The surface that the binder covers belongs to an MmcQ/YjbR family DNA-binding protein from Planctomycetota. It is a mixed patch: strands rich in arginine and histidine run beside a short helix with an exposed tryptophan, and a loop with valine and proline leads into that helix. Everything reported here, structures and outcomes alike, is computed by a prediction model, and none of it has been tested at the bench.

The target sequence is: MSPSAYRKLALALPETIEHEHMGHPDFRVGGRIFATLRPDAGLGMVRLFPAQQAEFVTQAPKVFSPVPGGWGQRGATYILLKPARAASVKAALLTAWLNTAPAKLIKKFQSGQ

The starting binder, a three-helix miniprotein of 85 residues, is: SREDLSPEQREDDEMWELFSLFMGTGNKIEKMLKDPRVSERNKRKLRKLLRELEKAHKKAMNPEQARRPFLRIYREVMKIVKEEQ

Structure prediction before any mutation:
Amino acid sequence: MSPSAYRKLALALPETIEHEHMGHPDFRVGGRIFATLRPDAGLGMVRLFPAQQAEFVTQAPKVFSPVPGGWGQRGATYILLKPARAASVKAALLTAWLNTAPAKLIKKFQSGQ
Amino acid sequence: SREDLSPEQREDDEMWELFSLFMGTGNKIEKMLKDPRVSERNKRKLRKLLRELEKAHKKAMNPEQARRPFLRIYREVMKIVKEEQ
């Protein structure tokens, strides 16, 4: 999947706002980061809990890997976009969004969906 | 919500803010290394700064360990950006 397609999938989640630092986009809900994108490297990153990270890495180790250091130990997970399928990326982005979004927004999303 | 966050969750949020800022710093370094208008002297400095950033990234376990080295590297990169303007 392309960096542009990843960006579109992230922004499709309710009330997601894009921010960036020097060409490195991040995606926020309720002012909190849940995902990032490094376009030139073809890498997404999603904010998961460690147990969730383990599940994604086990199911698709060629696509999902822990970020090095303290971020990966906290659950930060790279997505290698080129081999990634849209369904897997959507699931990872939704999981990160659910971990991060305000409770009221999650309730609204789940009741309307 | 943010107001419901524990001290540990606020620390975790700061780690994510630092991640985004300093991956952007690395992205800027890599773009400058590919730019033929950037002097070779400054490219050597930028290569060293990129190695330092990568090392600090791998070692940092909390915001206290990340914040100071990342901000120093960021400031040195921005100094080079100004020199090349």
């Amino acid at each position: 999947m392309s960096p542009s397609a990843y960006r579109k999938l992230a922004l499709a989640l309710p009330e997601t706002i894009e921010h960036e630092h020097m060409g490195h986009p991040d995606f926020r809900v309720g002012g909190r980061i849940f995902a990032t994108l490094r376009p030139d490297a073809g890498l997404g990153m999603v904010r998961l809990f460690p147990a969730q990270q383990a599940e994604f890495v086990t199911q698709a180790p060629k696509v999902f890997s822990p970020v090095p250091g303290g971020w990966g130990q906290r659950g930060a997970t790279y997505i290698l976009l080129k081999p990634a399928r849209a369904a897997s990326v959507k699931a990872a982005l939704l999981t990160a969004w659910l971990n991060t979004a305000p409770a009221k927004l999650i309730k609204k999303f789940q009741s309307g969906q | 919500s943010r107001e419901d966050l524990s001290p540990e969750q606020r620390e975790d949020d700061e780690m994510w803010e630092l991640f985004s800022l300093f991956m952007g710093t690395g992205n800027k370094i890599e773009k400058m290394l590919k730019d033929p208008r950037v002097s070779e002297r400054n490219k050597r400095k930028l290569r060293k700064l990129l190695r330092e950033l990568e090392k600090a990234h791998k070692k940092a376990m909390n915001p206290e360990q990340a914040r100071r080295p990342f901000l120093r590297i960021y400031r040195e990169v921005m100094k080079i950006v100004k020199e090349e303007q």

On the target, the strands contribute H21, H24, D26, R28, R32, I33, T36, R38, M45, R47, A76 and Y78, the helix contributes G70, W71, Q73 and R74, and M22, V67 and P68 lie in loops. The binder's first helix makes most of the modelled contacts. Its acidic residues face the target's arginines: E11 and D12 pair with R74, D12 and D13 with R47, D13 with R32, E17 with R28 and E30 with R38. Between them, W16 and F19 cover the nonpolar ground around M45. From the rest of the binder, H57, A60 and F70 gather around W71, while the backbone of M61 hydrogen-bonds to R74. Each round below makes one substitution in the incumbent, the best design so far.

The first round takes G26I, in the first helix. For G26I, the model expects binding to rise, and the substitution is carried forward. The contacts at the site hardly explain this, since glycine and isoleucine alike only graze the target's R38. Elsewhere, the binder's F22 and A66 now touch W71, while E11 loses its salt bridge with R74 and F70 its contact with W71. Glycine is a poor helix former, so one inference is that isoleucine helps by steadying the helix itself.

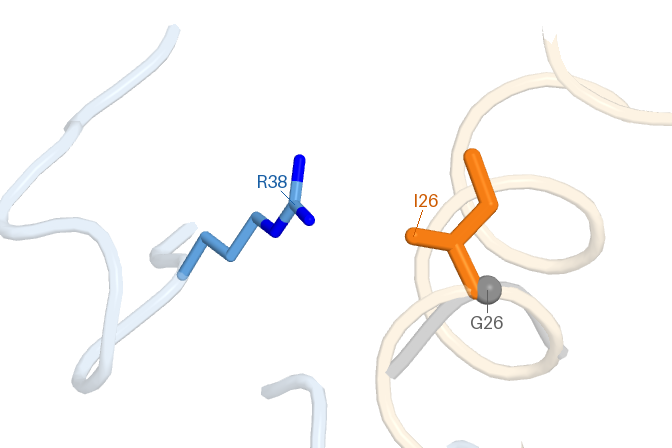
Close-up of G26I beside the target's R38, with the old side chain in gray, the new one in orange and the target in blue. The close-ups each come from a single predicted structure, whose polar contacts are dashed; a bond that most other predictions lack is treated as absent in the text.

The next round turns to W16M, in the middle of the first helix. W16M, when placed in the incumbent, is predicted to shift binding favorably, and it joins G26I in the design. The tryptophan lies against the target's M45, R47 and A76; the methionine reaches I33, R47 and W71 instead. E11 regains its salt bridge with R74, though D12 loses its own with R47. Tryptophan has the largest side chain of all, and a plausible inference is that this spot has too little room for it.

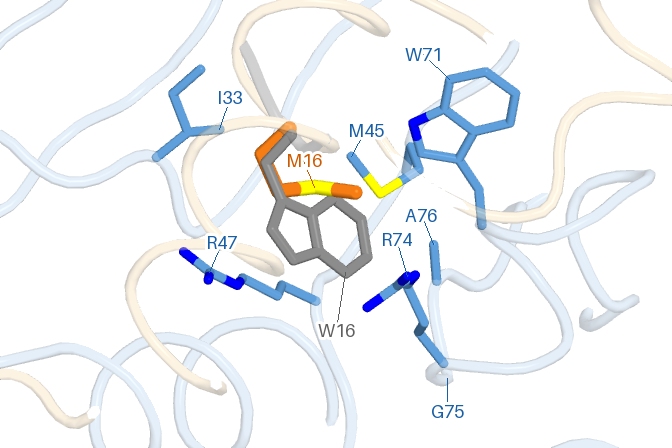
Close-up of W16M, with the target's I33, M45, R47, W71, R74, G75 and A76.

A66V follows, in the third helix. With A66V, the binder is predicted to hold the target just as firmly, so the incumbent keeps its alanine. Both side chains rest against the target's W71, and no other contact is recorded as changing. The two are small and nonpolar, which probably makes them interchangeable here.

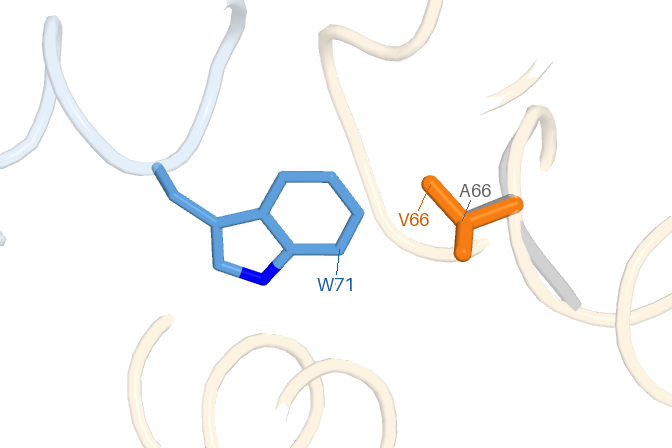
Close-up of A66V against the target's W71.

K28R lies near the end of the first helix. If K28R is tested, it should come out level with the incumbent, which stays unchanged. Lysine and arginine both lie over the target's M22, a loop residue with no charge to answer theirs. The substitution keeps the positive charge and a long side chain, so the likeness of the two is the probable reason for so little change.

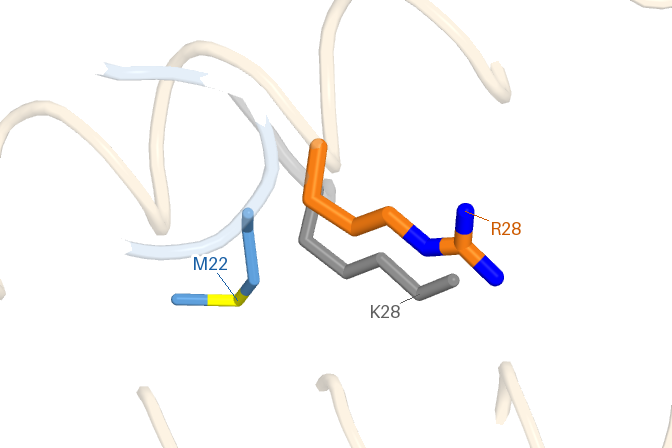
Close-up of K28R over the target's M22.

L21V shortens a nonpolar side chain in the first helix. Predicted affinity after L21V stands level with that of the incumbent, and leucine stays. The leucine only brushes the target's H21 and M22, whereas the valine settles against H21. Nearby, F19 gains a contact with H24, while in the third helix F70 loses one with W71. These small gains and losses may simply offset one another.

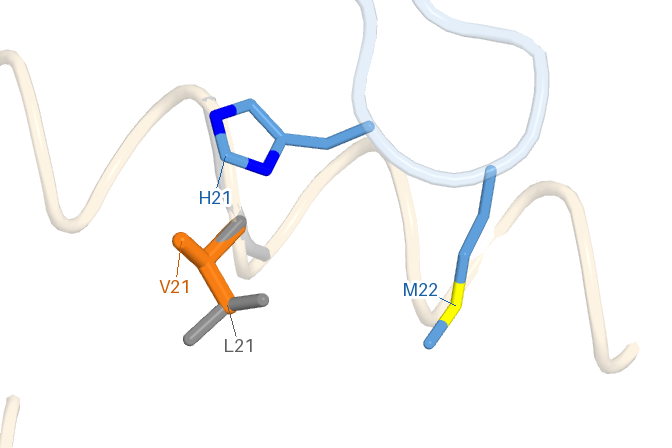
Close-up of L21V near the target's H21 and M22.

M61Q changes a loop residue between the second and third helices. For M61Q, the model expects binding to hold, and the incumbent is kept as it is. The methionine side chain rests on the target's G69, whereas glutamine forms a hydrogen bond with Q73. The backbone of residue 61 bonds to R74 in both cases. Polar glutamine suits a polar neighbor, but the gain probably does no more than replace the nonpolar contact given up.

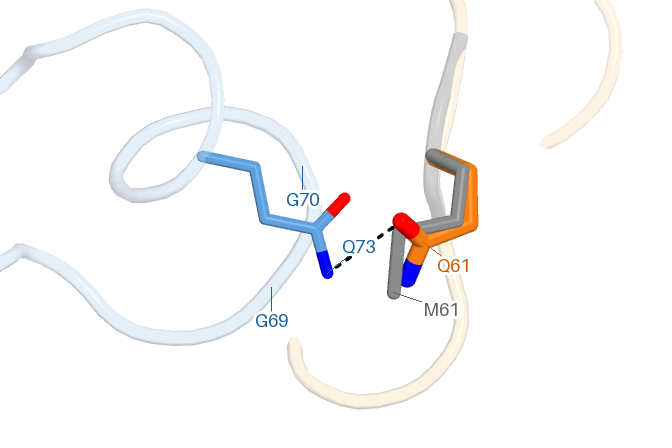
Close-up of M61Q, with the target's G69, G70 and Q73.

L5I falls in the loop ahead of the first helix. L5I, when placed in the incumbent, is predicted to leave binding where it was, and leucine remains. Leucine lies along the target's R32, while isoleucine, of the same size and equally nonpolar, only skims it. That the prediction does not suffer suggests this contact counts for little.

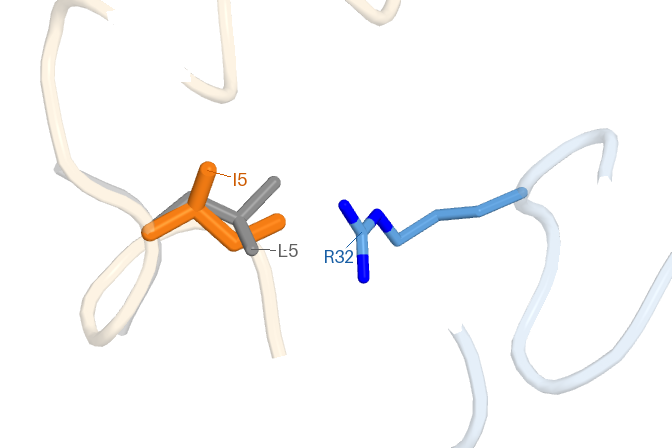
Close-up of L5I by the target's R32.

M15W places a large aromatic ring on the first helix. With M15W, the binder is predicted to hold the target just as firmly, and the incumbent retains methionine. Either side chain covers the target's G70, W71 and R74, and the backbone of residue 15 keeps its hydrogen bond to W71. F22 gains W71, but M16 loses it, H57 comes away from P68, and the backbone bond from M61 to R74 disappears. The ring fits, it seems, but its extra size brings no predicted benefit.

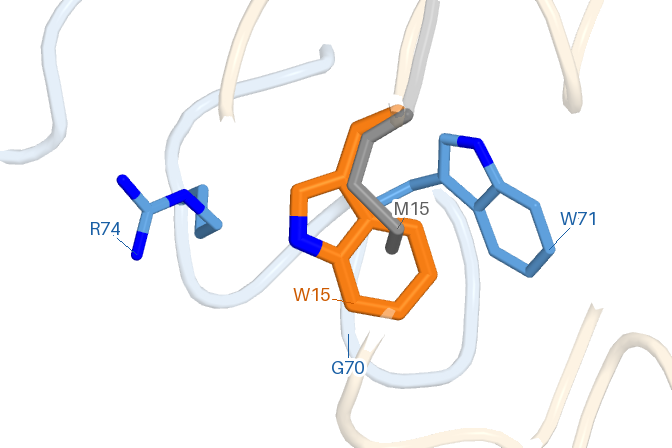
Close-up of M15W over the target's G70, W71 and R74.

E17T removes a negative charge from the first helix. If E17T is tested, it should come out level with the incumbent, which keeps its glutamate. The glutamate forms a salt bridge with the target's R28; threonine, short and uncharged, cannot, and merely grazes I33. F22 now meets W71 and M78 meets M22, while H57 loses P68 and F70 loses W71. Losing an ion pair would ordinarily be expected to cost something, and the contacts do not settle why it does not here.

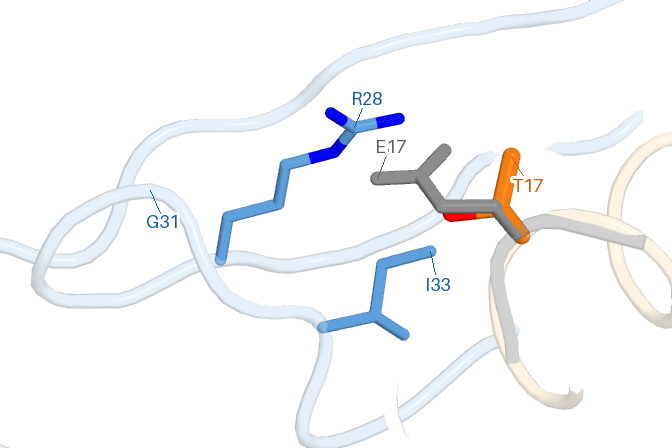
Close-up of E17T, with the target's R28, G31 and I33.

G24H adds a side chain where the first helix has none. Predicted affinity after G24H stands level with that of the incumbent, so glycine stays. Glycine sits close to the target's H21, M22 and H24 without much contact, and histidine leans on M22. In exchange, Y74 leaves M22 and E11 loses its packing against R74. The new contact with M22 may do little more than stand in for the one Y74 gives up.

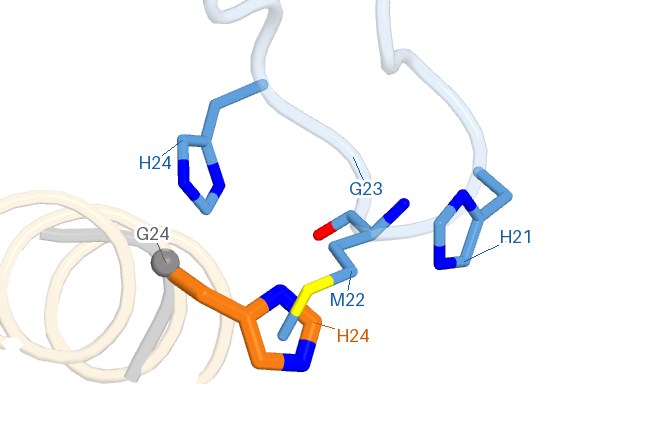
Close-up of G24H, with the target's H21, M22, G23 and H24.

L5E returns to the loop ahead of the first helix, this time with a charge. For L5E, the model expects binding to hold, and the leucine is retained. The leucine's contact with the target's R32 vanishes, and the glutamate makes no steady contact in its place. Opposite charges could in principle attract here, but no salt bridge appears, perhaps because D13 already pairs with R32.

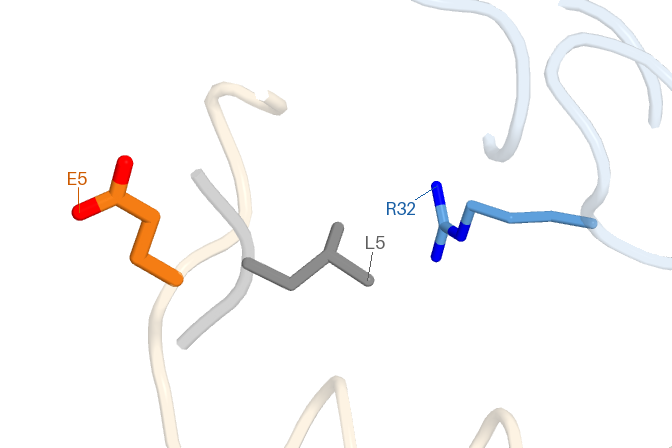
Close-up of L5E by the target's R32.

L18T swaps a nonpolar side chain of the first helix for a smaller, polar one. L18T, when placed in the incumbent, is predicted to leave binding where it was, and the design does not change. Leucine just grazes the target's W71, and threonine sits more squarely against it. K58 takes over the contact with P68 that H57 gives up, and F70 parts from W71. The exchange looks roughly even, which is consistent with the flat prediction.

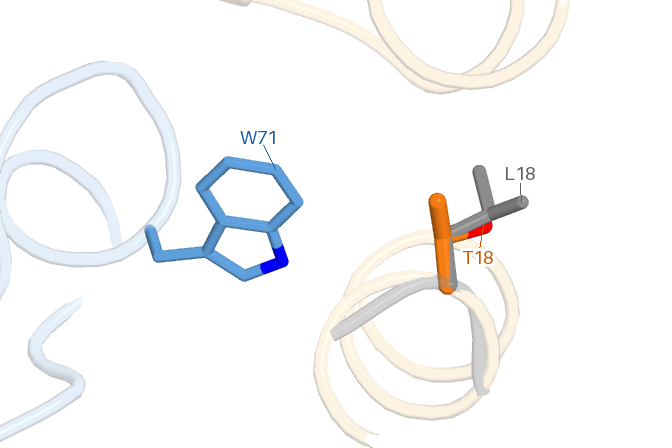
Close-up of L18T beside the target's W71.

L5G strips position 5 of its side chain altogether. With L5G, the binder is predicted to hold the target just as firmly, and leucine again stays in the incumbent. Glycine has nothing with which to reach the target's R32, though Q9 moves against that arginine instead. Isoleucine, glutamate and glycine all come out level with leucine, so the inference is that this position adds little to binding.

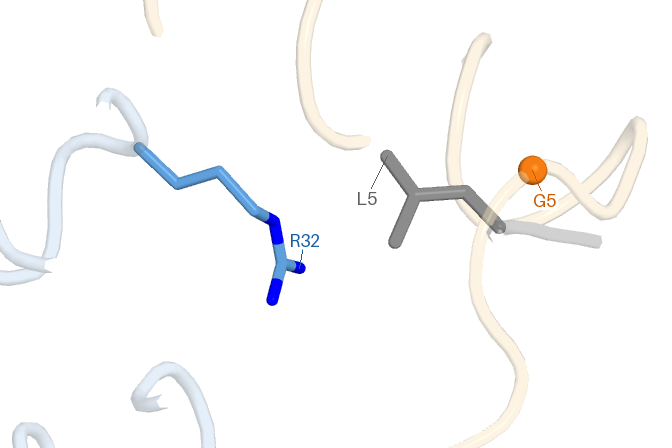
Close-up of L5G by the target's R32.

M16Q revisits the middle of the first helix. If M16Q is tested, it should come out level with the incumbent, where methionine remains. Glutamine keeps the contacts with the target's I33 and R47 but gives up the one with W71. It is close to methionine in length, though polar, so similar size may matter more here than a strictly nonpolar character.

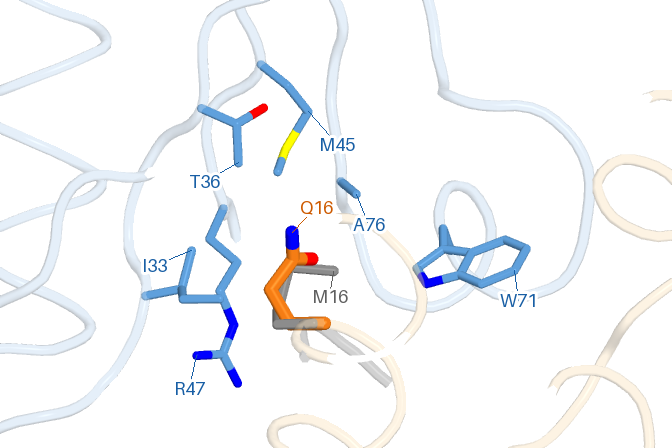
Close-up of M16Q, with the target's I33, T36, M45, R47, W71 and A76.

R2E reverses a charge near the start of the chain. Predicted affinity after R2E stands level with that of the incumbent, which keeps its arginine. Neither the arginine nor the glutamate has a steady contact with the target, and no contact changes elsewhere. A residue this detached has little means of affecting binding, whatever its charge.

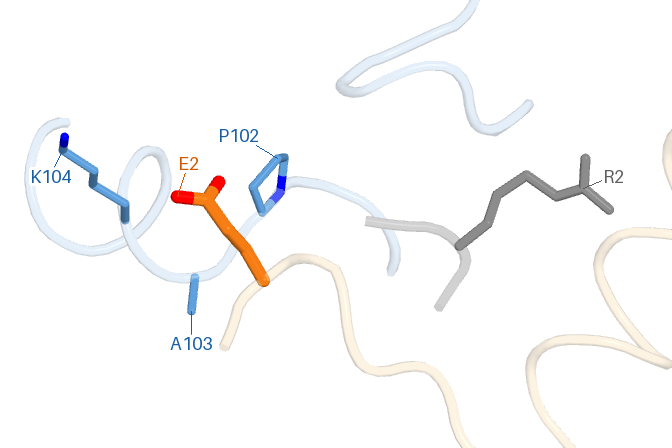
Close-up of R2E, with the old binder laid onto the new pose and the target's P102, A103 and K104 drawn.

M16F brings an aromatic ring to position 16. For M16F, the model expects binding to hold, and methionine is kept. Phenylalanine retains the target's I33, R47 and W71 and adds M45 and A76. Against that, E11 loses its packing on R74, and the binder's R2 comes near the target's R28, a meeting of like charges. Those two changes may offset the wider nonpolar contact.

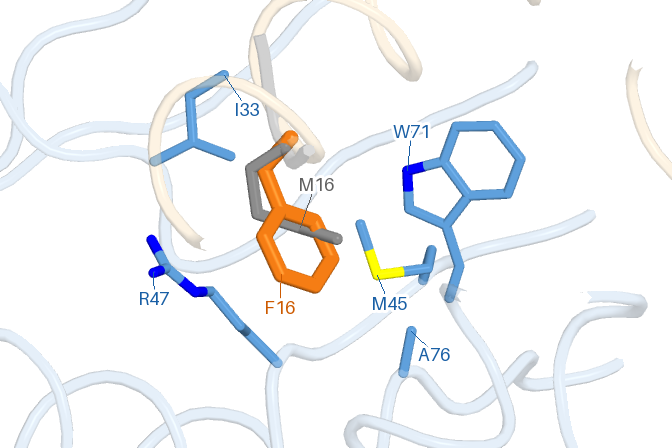
Close-up of M16F, with the target's I33, M45, R47, W71 and A76.

H57F changes an aromatic residue in the second helix. H57F, when placed in the incumbent, is predicted to shift binding favorably, and it joins G26I and W16M. Histidine touches the target's P68 and W71; phenylalanine keeps both and adds V67. F22 also reaches W71 and K58 reaches P68, while F70 withdraws from W71. All three residues facing position 57 are largely nonpolar, so a likely reason is that they suit a nonpolar ring better than a polar one.

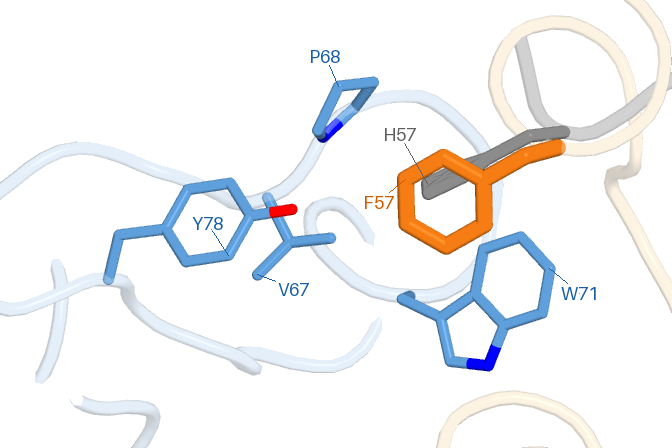
Close-up of H57F, with the target's V67, P68, W71 and Y78.

M61L goes back to the loop between the second and third helices. With M61L, the binder is predicted to hold the target just as firmly, and methionine stays. In this incumbent the methionine lies over the target's G69, G70 and Q73, while leucine keeps only G69. The backbone bond to R74 survives, as it does with glutamine, and that shared feature may matter more than the side chain.

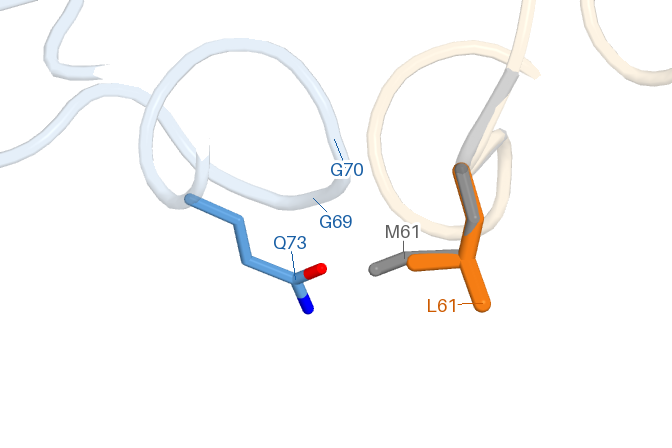
Close-up of M61L, with the target's G69, G70 and Q73.

M16W puts tryptophan back at position 16, now alongside I26 and F57. If M16W is tested, it should come out behind the incumbent, so methionine is retained. Tryptophan again takes up M45, R47 and A76 on the target and loses I33 and W71. D12 regains its salt bridge with R47, yet M15 loses both its packing on G70 and its backbone bond to W71. The inference drawn from W16M applies again: the indole is probably too large for this spot.

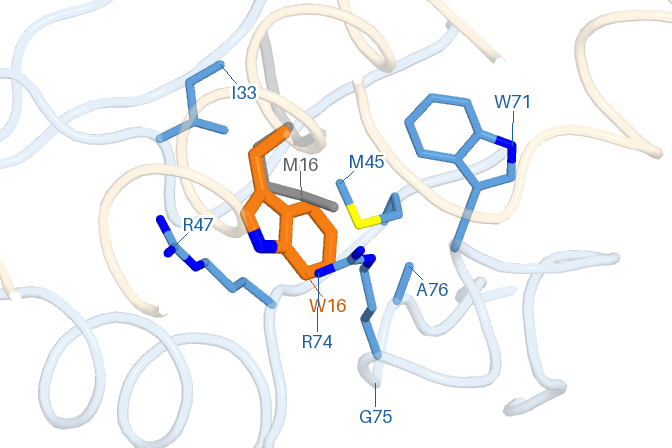
Close-up of M16W, with the target's I33, M45, R47, W71, R74, G75 and A76.

The best design overall therefore carries three substitutions, G26I, W16M and H57F, and it is predicted to bind far better than the starting binder. Its sequence is: SREDLSPEQREDDEMMELFSLFMGTINKIEKMLKDPRVSERNKRKLRKLLRELEKAFKKAMNPEQARRPFLRIYREVMKIVKEEQ

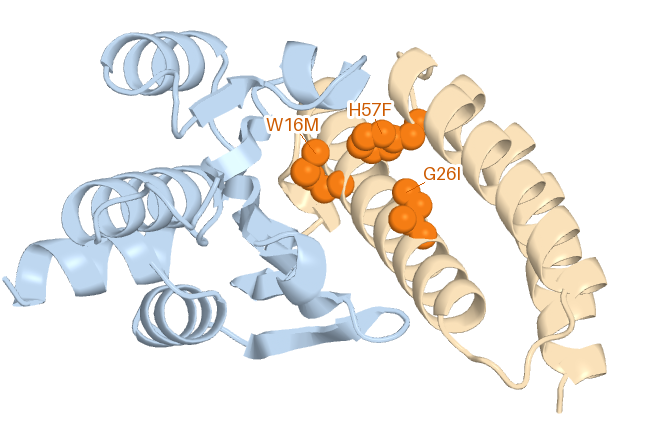
The whole complex, with the target in pale blue, the binder in pale orange and the side chains that differ from the start as orange spheres.

What this target wants from a binder, as far as the predictions show, is first of all nonpolar cover for W71 and the loop beside it. Position 57 is the clearest case: the predictions favor phenylalanine over histidine against V67, P68 and W71. Position 16, facing I33 and R47, favors a side chain of moderate size. Methionine, glutamine and phenylalanine come out level there, and tryptophan falls behind methionine in both backgrounds tried. Position 26 favors isoleucine over glycine, most likely for the sake of the helix, since it has little contact with the target.

The arginines, R28, R32, R38, R47 and R74, call for acidic partners, which the binder supplies from its first helix. That advice rests on the modelled contacts and general chemistry, because E11, D12, D13 and E30 are never varied. The one pair that is tested, E17 with R28, can be lost without a predicted penalty, so no single salt bridge should be assumed essential.

Other positions leave more freedom. Position 61 accepts methionine, glutamine or leucine while its backbone bond to R74 persists, and position 15 accepts methionine or tryptophan over W71. Alanine or valine serves at 66, lysine or arginine at 28, leucine or valine at 21, leucine or threonine at 18, and glycine or histidine at 24. Positions 2 and 5 appear to matter little. The predictions thus advise against tryptophan at 16 and against a polar ring at 57, and they give little reason to expect that an added contact will by itself improve binding.